The site on this target, a GNAT-family acetyltransferase from Erysipelothrix, mixes aromatic and other nonpolar side chains with acidic residues and accessible backbone groups. Covering the nonpolar parts releases water favorably, but covering the polar parts takes away hydrogen bonds that need replacing. A 65-residue minibinder has to manage both on one folded surface.

Target sequence: MDMIRYMEIPEIDQVMEIWLQSNLEVHSFVNAAFWNDNYDNVKEMMENANIYVSVEDGVIQGFAGVTEGYYLAGIFVSKDSRNKGIGKQLLDYIKARYDELTLDVYDQNIKAQSFYKREGFVVVETHNDALVEHTMVWPETL

Starting binder sequence: MNDYEEAAYEILLEAGPGFNKNEFFKEDLKSKSGKSNEEILDIILEMGKKRYERLERIHDKRKKR

The two are predicted to dock like this:
Amino acid sequence: MDMIRYMEIPEIDQVMEIWLQSNLEVHSFVNAAFWNDNYDNVKEMMENANIYVSVEDGVIQGFAGVTEGYYLAGIFVSKDSRNKGIGKQLLDYIKARYDELTLDVYDQNIKAQSFYKREGFVVVETHNDALVEHTMVWPETL
Amino acid sequence: MNDYEEAAYEILLEAGPGFNKNEFFKEDLKSKSGKSNEEILDIILEMGKKRYERLERIHDKRKKR
């Protein structure tokens, strides 16, 4: 049974382990000490955010964070749980609890842009720091 | 932790597996290979500052319609 809810305090270590192992795997070309050295500060940031989790049979299948009361810091869905609509479930839960959301998405990430457009987000700014990103907002007008 | 630092560590949170970021952030990090961990963190701190200032400006504009 899937459940979307606010993250409970004891669960932060499980979420942080997912974060750490994923970065060690995906970014293996970066010295592993980088991820370990920044663990405590990422955890502190997460403690200051509103984190929502998708749980099935006691196992976190995905999570999403909102910071500053409006910034959607991404949606994570585990590989084993993809194609179950968990990303939309997390976003629907969050949209019911916030008057507005803002996010950034890479221009090259066509799938994410399409998902957020279907969910009612619109692009309001495009910026080119290292890679081209779009800032998107929901709803289009307050 | 100040707002700039929070935005930077938010970027690091997003660097993991994620719907939005991880494949493309990997390419950005690859361009930084050969830099020290401190140098990489300094770049991410600057990215966080720019994000925070941009988001503040956009949010203020939406309030003023």
């Amino acid at each position: 049974m899937d459940m979307i809810r606010y993250m409970e305090i004891p669960e932060i270590d499980q979420v942080m382990e997912i974060w750490l192992q994923s970065n060690l795997e995906v970014h293996s070309f970066v010295n592993a000490a980088f991820w370990n050295d920044n663990y405590d500060n990422v955890k502190e940031m997460m403690e200051n955010a509103n984190i929502y989790v998708s749980v099935e049979d006691g196992v976190i299948q995905g999570f999403a964070g909102v910071t500053e009361g409006y910034y959607l810091a991404g949606i994570f869905v585990s590989k084993d749980s993809r194609n179950k609509g968990i990303g939309k479930q997390l976003l629907d839960y969050i949209k019911a609890r916030y008057d507005e959301l803002t996010l950034d998405v890479y221009d090259q990430n066509i799938k994410a842009q399409s998902f957020y457009k279907r969910e009612g987000f619109v692009v309001v700014e495009t910026h080119n720091d290292a890679l081209v990103e779009h800032t998107m907002v929901w709803p289009e007008t307050l | 932790m100040n707002d700039y630092e929070e935005a930077a560590y938010e970027i690091l949170l997003e660097a993991g597996p994620g719907f939005n970021k991880n494949e493309f952030f990997k390419e950005d990090l690859k361009s930084k290979s050969g830099k020290s961990n401190e140098e990489i963190l300094d770049i991410i701190l600057e990215m966080g500052k720019k994000r925070y200032e941009r988001l503040e400006r956009i949010h203020d504009k939406r309030k003023k319609r």

All structures and binding effects described here are computed rather than measured. The designs form a ranked series of variants, each made from the running best and compared with it, beginning with the starting binder. Edits always refer to binder residues.

## Design 1: R54T+R65W

Bearing R54T+R65W, the binder is predicted to bind the target far less strongly. In the running best, R54 on the binder's third helix forms a salt bridge with target D104, lies against target E125 and hydrogen-bonds to target H127. Binder R65, at the chain's end, has no stable partner.

The variant cannot be placed reliably on the target. Threonine lacks arginine's reach and charge, a plausible cost on this acidic surface, but the two edits are not tested apart. Neither is kept.

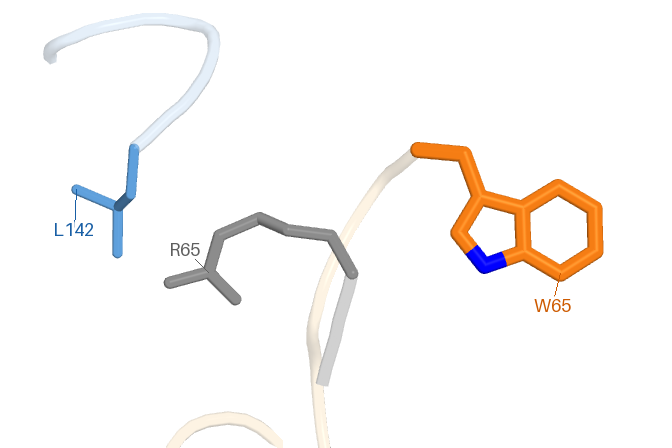
R65W is laid onto the earlier pose near target L142, with the old side chain gray, the new one orange and target residues blue. Throughout, dashed lines are the polar contacts of just the one model drawn; the description keeps to bonds found in a majority of the models.

## Design 2: E10Y+N20Y

The E10Y+N20Y substitutions reduce predicted affinity for the target. On the binder's first helix, Y10 still touches target M45 and T67, but gives up glutamate's hydrogen bond to T67 and its contacts with target Y71 and A73. In the following binder loop, N20 hydrogen-bonds to target Y116 and, through its backbone, to target N109, whereas Y20 only rests against target F115.

Binder R51 gains a salt bridge to target E133, apparently too little compensation. Either edit could be responsible, and both are dropped.

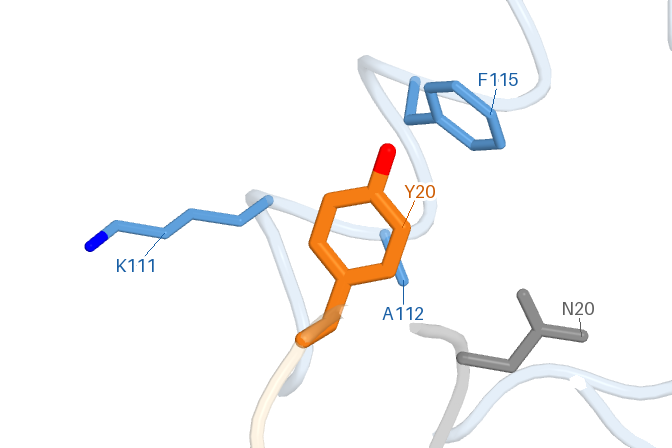
N20Y is shown near target K111, A112 and F115, with the old binder laid onto the new pose.

## Design 3: L13S

All told, the L13S variant is expected to bind far more weakly. L13, on the binder's first helix, nestles among target W19, V42, M45 and M46, and with serine there no dependable binding arrangement emerges. A short, polar side chain probably leaves this greasy patch unfilled while burying a hydroxyl that prefers water. Leucine stays.

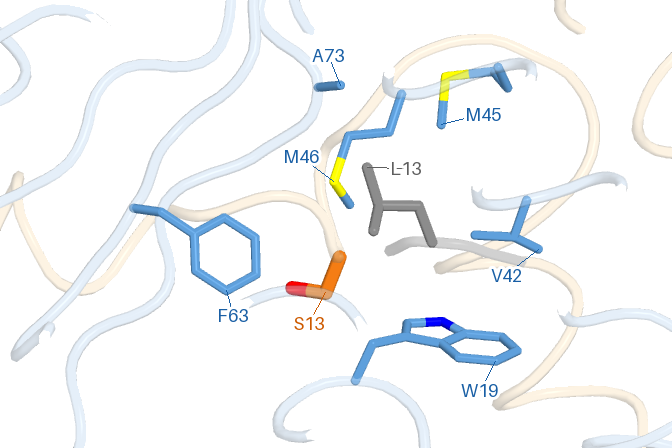
L13S is laid onto the earlier pose among target W19, V42, M45 and M46.

## Design 4: F19Y+L29V

For F19Y+L29V, computed binding is far lower. Binder F19 reaches from the loop to target A112, F115 and Y116, while its backbone hydrogen-bonds to target I75 and N109. L29, on the binder's second helix, meets target H27, F29, V30 and W35.

The variant's placement is uncertain. Tyrosine's hydroxyl may fit poorly, or valine may be too short and too unfavorable in a helix, but the pair cannot tell us which. Both are discarded.

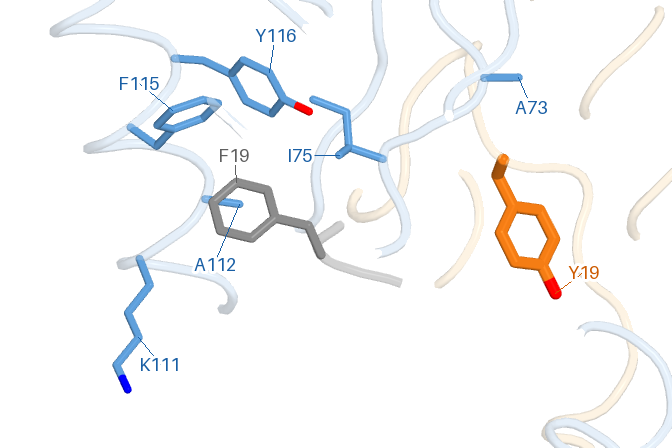
F19Y is laid onto the earlier pose beside target I75, A112, F115 and Y116.

## Design 5: F24L

Edited by F24L, the binder is predicted to bind about as strongly. On the binder's second helix, leucine touches target Y106, Q108 and N109, just as phenylalanine does. This suggests that an aromatic ring offers nothing special here. The running best is unchanged.

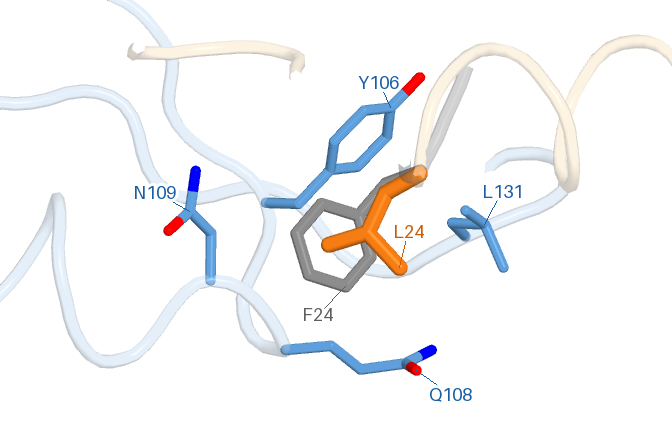
F24L is shown with target Y106, Q108, N109 and L131.

## Design 6: E10W

Bearing E10W, the binder shows essentially unchanged modelled binding strength. Tryptophan gives up the hydrogen bond to target T67 and the contact with target Y71, but stays against target M45, T67 and A73 and reaches target A49 and G65. Binder E6 now hydrogen-bonds to that threonine. Gains and losses plausibly cancel, and E10 stays.

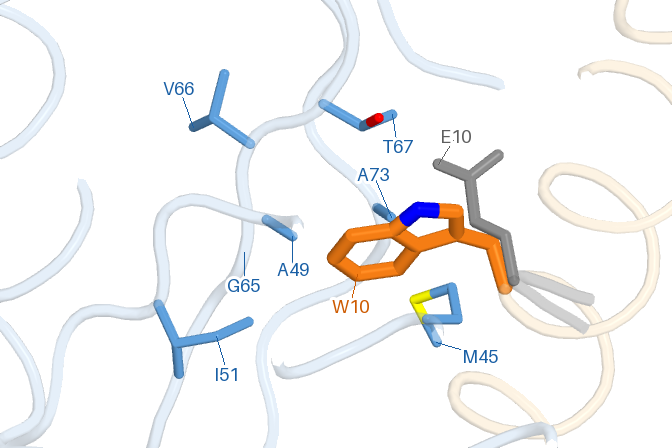
E10W is shown among target M45, A49, G65, T67 and A73.

## Design 7: K21D

The K21D substitution is roughly neutral with respect to predicted affinity. In the binder's loop, K21 lies against target Y106 and forms a salt bridge with target E133, while aspartate finds no lasting partner. Salt bridges often barely repay the cost of removing water from their charges, which may explain why this one seems dispensable. The edit is not carried forward.

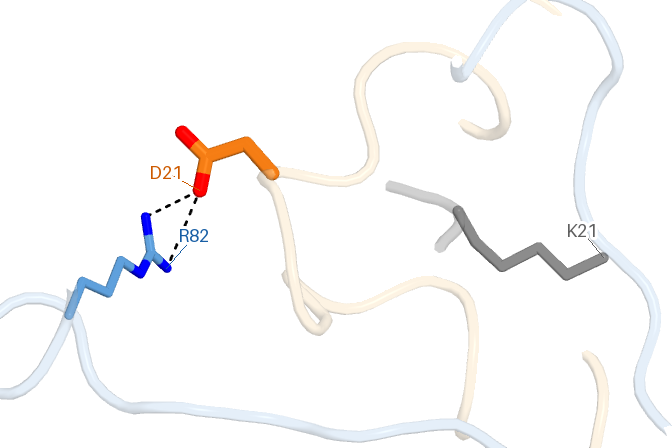
K21D is shown with target R82, with the old binder laid onto the new pose.

## Design 8: F24A

Overall, the F24A variant is predicted to bind more strongly. Alanine keeps contact with target Y106 and Q108 but no longer reaches target N109. Elsewhere, binder F19 gains target G87, binder L13 exchanges target V42 for F63, and binder K21 loses its contacts.

A smaller side chain may let the neighboring loop settle more comfortably, and alanine also favors a helix. This design becomes the running best.

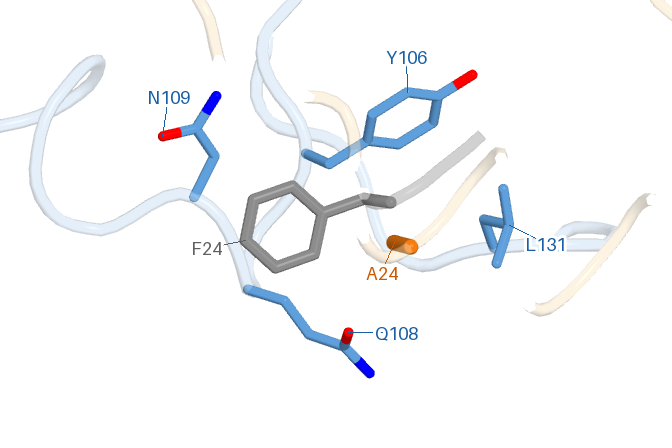
F24A is shown with target Y106, Q108, N109 and L131.

## Design 9: D3L+N37Q

For D3L+N37Q, predicted binding is lower. On the binder's first helix, leucine removes a negative charge near target E68 and only grazes that residue. On the third helix, Q37 keeps asparagine's contact with target F34, adds a hydrogen bond to its backbone and reaches target A33.

These changes look helpful, so the local contacts do not explain the result, although binder R54 loses a salt bridge to target E133 farther away. Neither edit is kept.

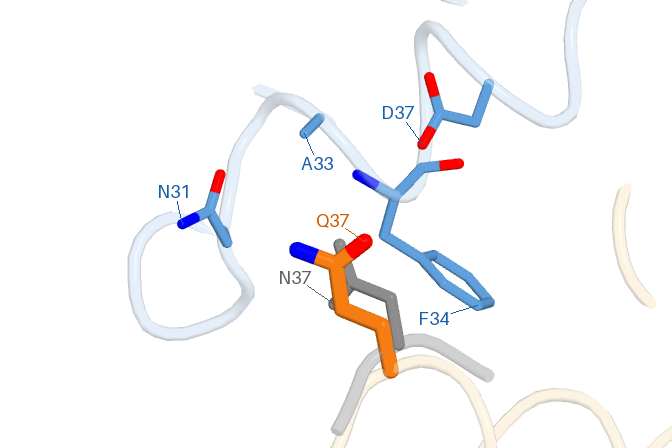
N37Q is shown beside target N31, A33, F34 and D37.

## Design 10: E10H

If the binder is edited by E10H, it is expected to bind far less strongly. The binder adopts a different pose, in which histidine touches target A73 and hydrogen-bonds to the backbone of target D104, leaving target M45, T67 and Y71 behind.

Size alone is an unlikely cause, since tryptophan is tolerated. Histidine may reproduce neither glutamate's hydrogen bond nor tryptophan's broad packing. E10 is retained.

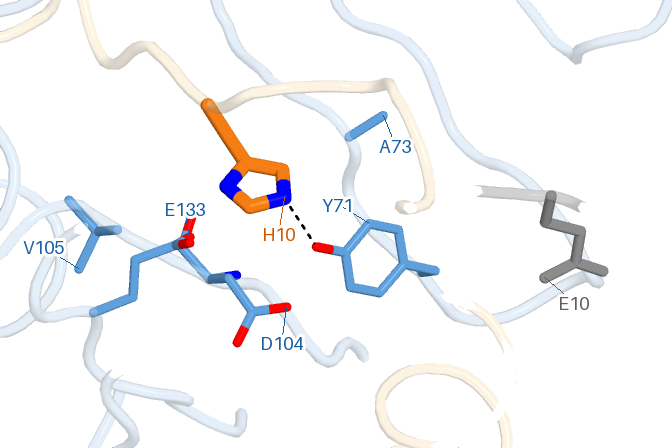
E10H is shown near target Y71, A73 and D104, with the old binder laid onto the new pose.

## Design 11: N20E+N37T

Bearing N20E+N37T, the binder has far weaker computed binding. In the running best, binder N20 touches target A112 and makes a backbone hydrogen bond to target N109, while binder N37 leans on target F34.

No trustworthy pose is available for comparison. Glutamate may bring charge into a sheltered spot, and threonine may disturb the third helix, but their effects cannot be separated. Both are dropped.

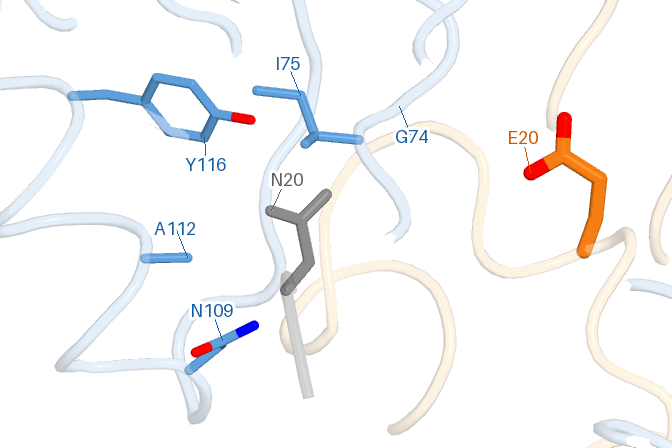
N20E is laid onto the earlier pose near target I75, N109, A112 and Y116.

## Design 12: L12V+I40V

The L12V+I40V substitutions sharply reduce predicted affinity. L12, on the binder's first helix, contacts target F34, W35 and N38, and its backbone hydrogen-bonds to target W19. Binder I40 meets the same target F34 from the third helix.

The variant has no well-defined position on the target. Shortening both side chains may loosen the packing around that ring, though neither edit can be singled out. The running best stands.

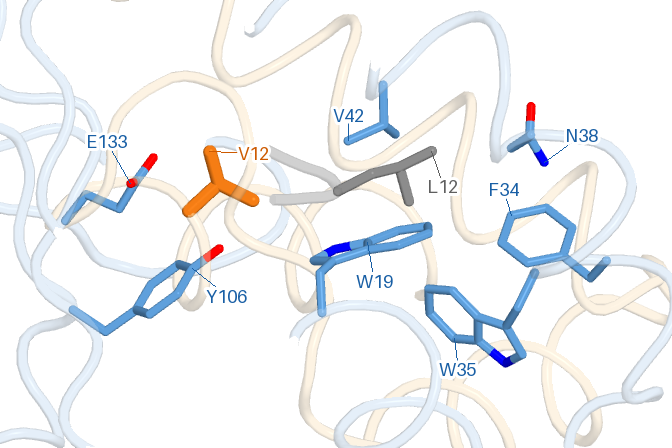
L12V is laid onto the earlier pose among target W19, F34, W35 and N38.

## Design 13: I44W

All told, the I44W variant is modelled to bind far more weakly. I44, on the binder's third helix, only brushes target F34, and the variant's contacts cannot be assigned with confidence. Losing so light a contact hardly explains the result. The bulky indole may instead crowd the interface or the binder's own core. Isoleucine stays.

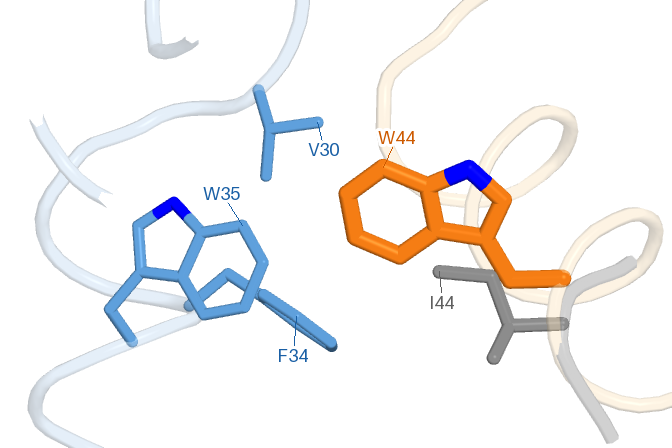
I44W is shown near target V30, F34 and W35.

## Design 14: A24I

For A24I, expected binding is lower. Isoleucine keeps target Y106 and Q108 and restores contact with target N109. Meanwhile, binder F19 trades its backbone hydrogen bond with target I75 for one with target N109, and binder N20 loses target A112.

Phenylalanine, leucine and isoleucine all reach target N109, and none matches alanine, suggesting that bulk here hinders the seating of the adjacent loop. A24 is retained.

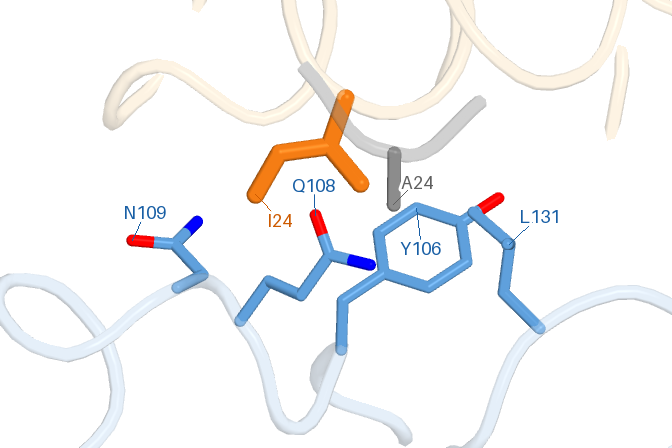
A24I is shown with target Y106, Q108, N109 and L131.

## Design 15: I40L

Edited by I40L, the binder is predicted to bind about as strongly. Leucine preserves isoleucine's contact with target F34, so a nonpolar side chain of the same size appears sufficient. Binder R54 loses salt bridges to target D129 and E133 without an evident net cost, a reason for caution in blaming the E133 loss in design 9. The running best keeps I40.

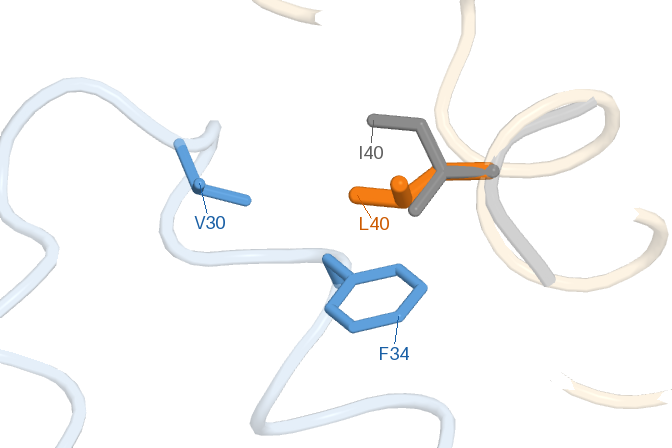
I40L is shown beside target V30 and F34.

## Design 16: N20T

Bearing N20T, the binder is expected to bind far less strongly. Asparagine's contact with target A112 and backbone hydrogen bond to target N109 give way to an unresolved binding arrangement.

Here binder position 20 changes alone. Asparagine readily adopts backbone angles that most other residues find awkward, so it may be shaping the loop. That inference also fits the paired designs containing tyrosine or glutamate here. N20 stays.

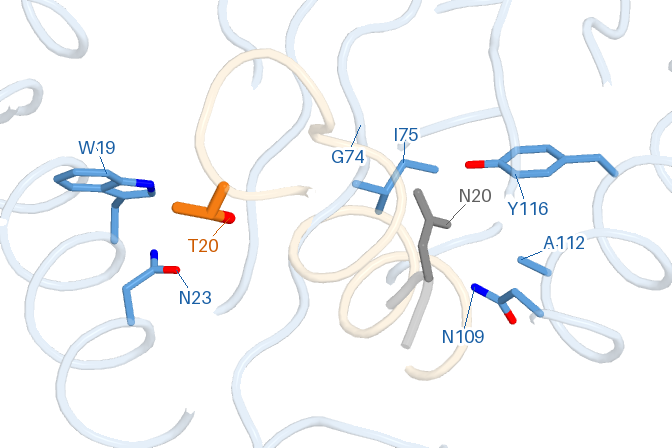
N20T is laid onto the earlier pose near target G74, I75, N109, A112 and Y116.

## Design 17: E6R+D28F

The E6R+D28F substitutions enhance predicted affinity. On the binder's first helix, E6 sits near the like charge of target E68, and arginine turns that pairing into a salt bridge. On the second helix, F28 keeps aspartate's contact with target L131 but offers it a nonpolar ring in place of a carboxylate.

Both changes make chemical sense, and neither can take sole credit. The pair is carried into the running best.

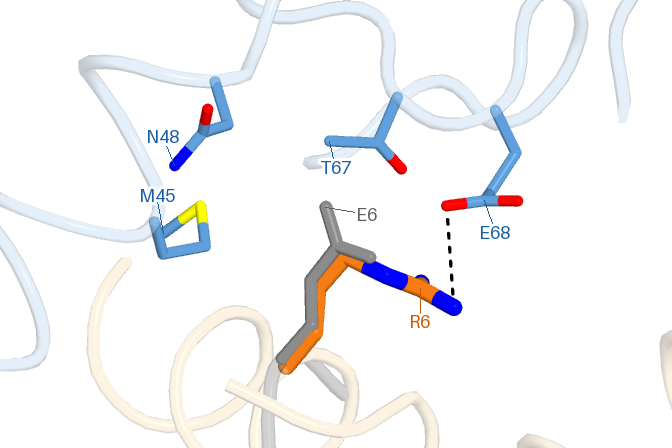
E6R is shown with target M45, N48, T67 and E68.

## What this target wants

The best design overall is E6R+F24A+D28F. Its predicted binding is far better than the starting binder's, and its interface is modelled with confidence.

Final binder sequence: MNDYERAAYEILLEAGPGFNKNEAFKEFLKSKSGKSNEEILDIILEMGKKRYERLERIHDKRKKR

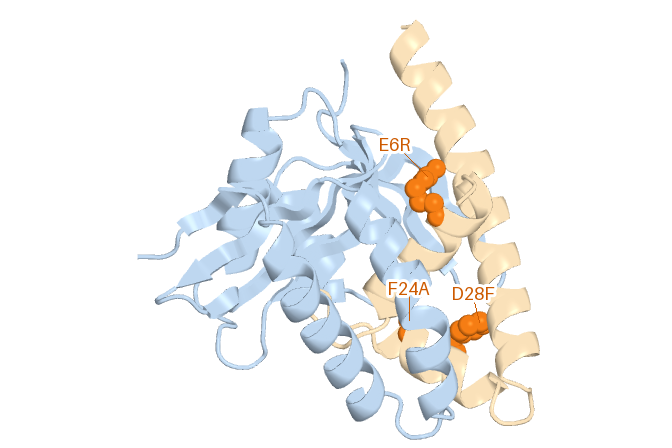
The whole final complex is shown with the target pale blue, the binder pale orange and the side chains changed by E6R+F24A+D28F as orange spheres.

The predictions favor a nonpolar center, most clearly binder L13 against target W19, M45 and M46. Paired edits also support keeping binder L12, F19 and L29, and either isoleucine or leucine serves at position 40. They favor asparagine at binder position 20 and a small alanine at 24, while position 10 accepts glutamate or tryptophan and the lysine at 21 appears optional.

Around this center, the predictions favor matching the local chemistry, though the evidence comes from paired edits: arginine at binder positions 6 and 54 facing target E68 and D104, and phenylalanine at 28 facing target L131. They argue against serine at binder position 13, histidine at 10, replacement of N20, and added bulk at 24 or 44.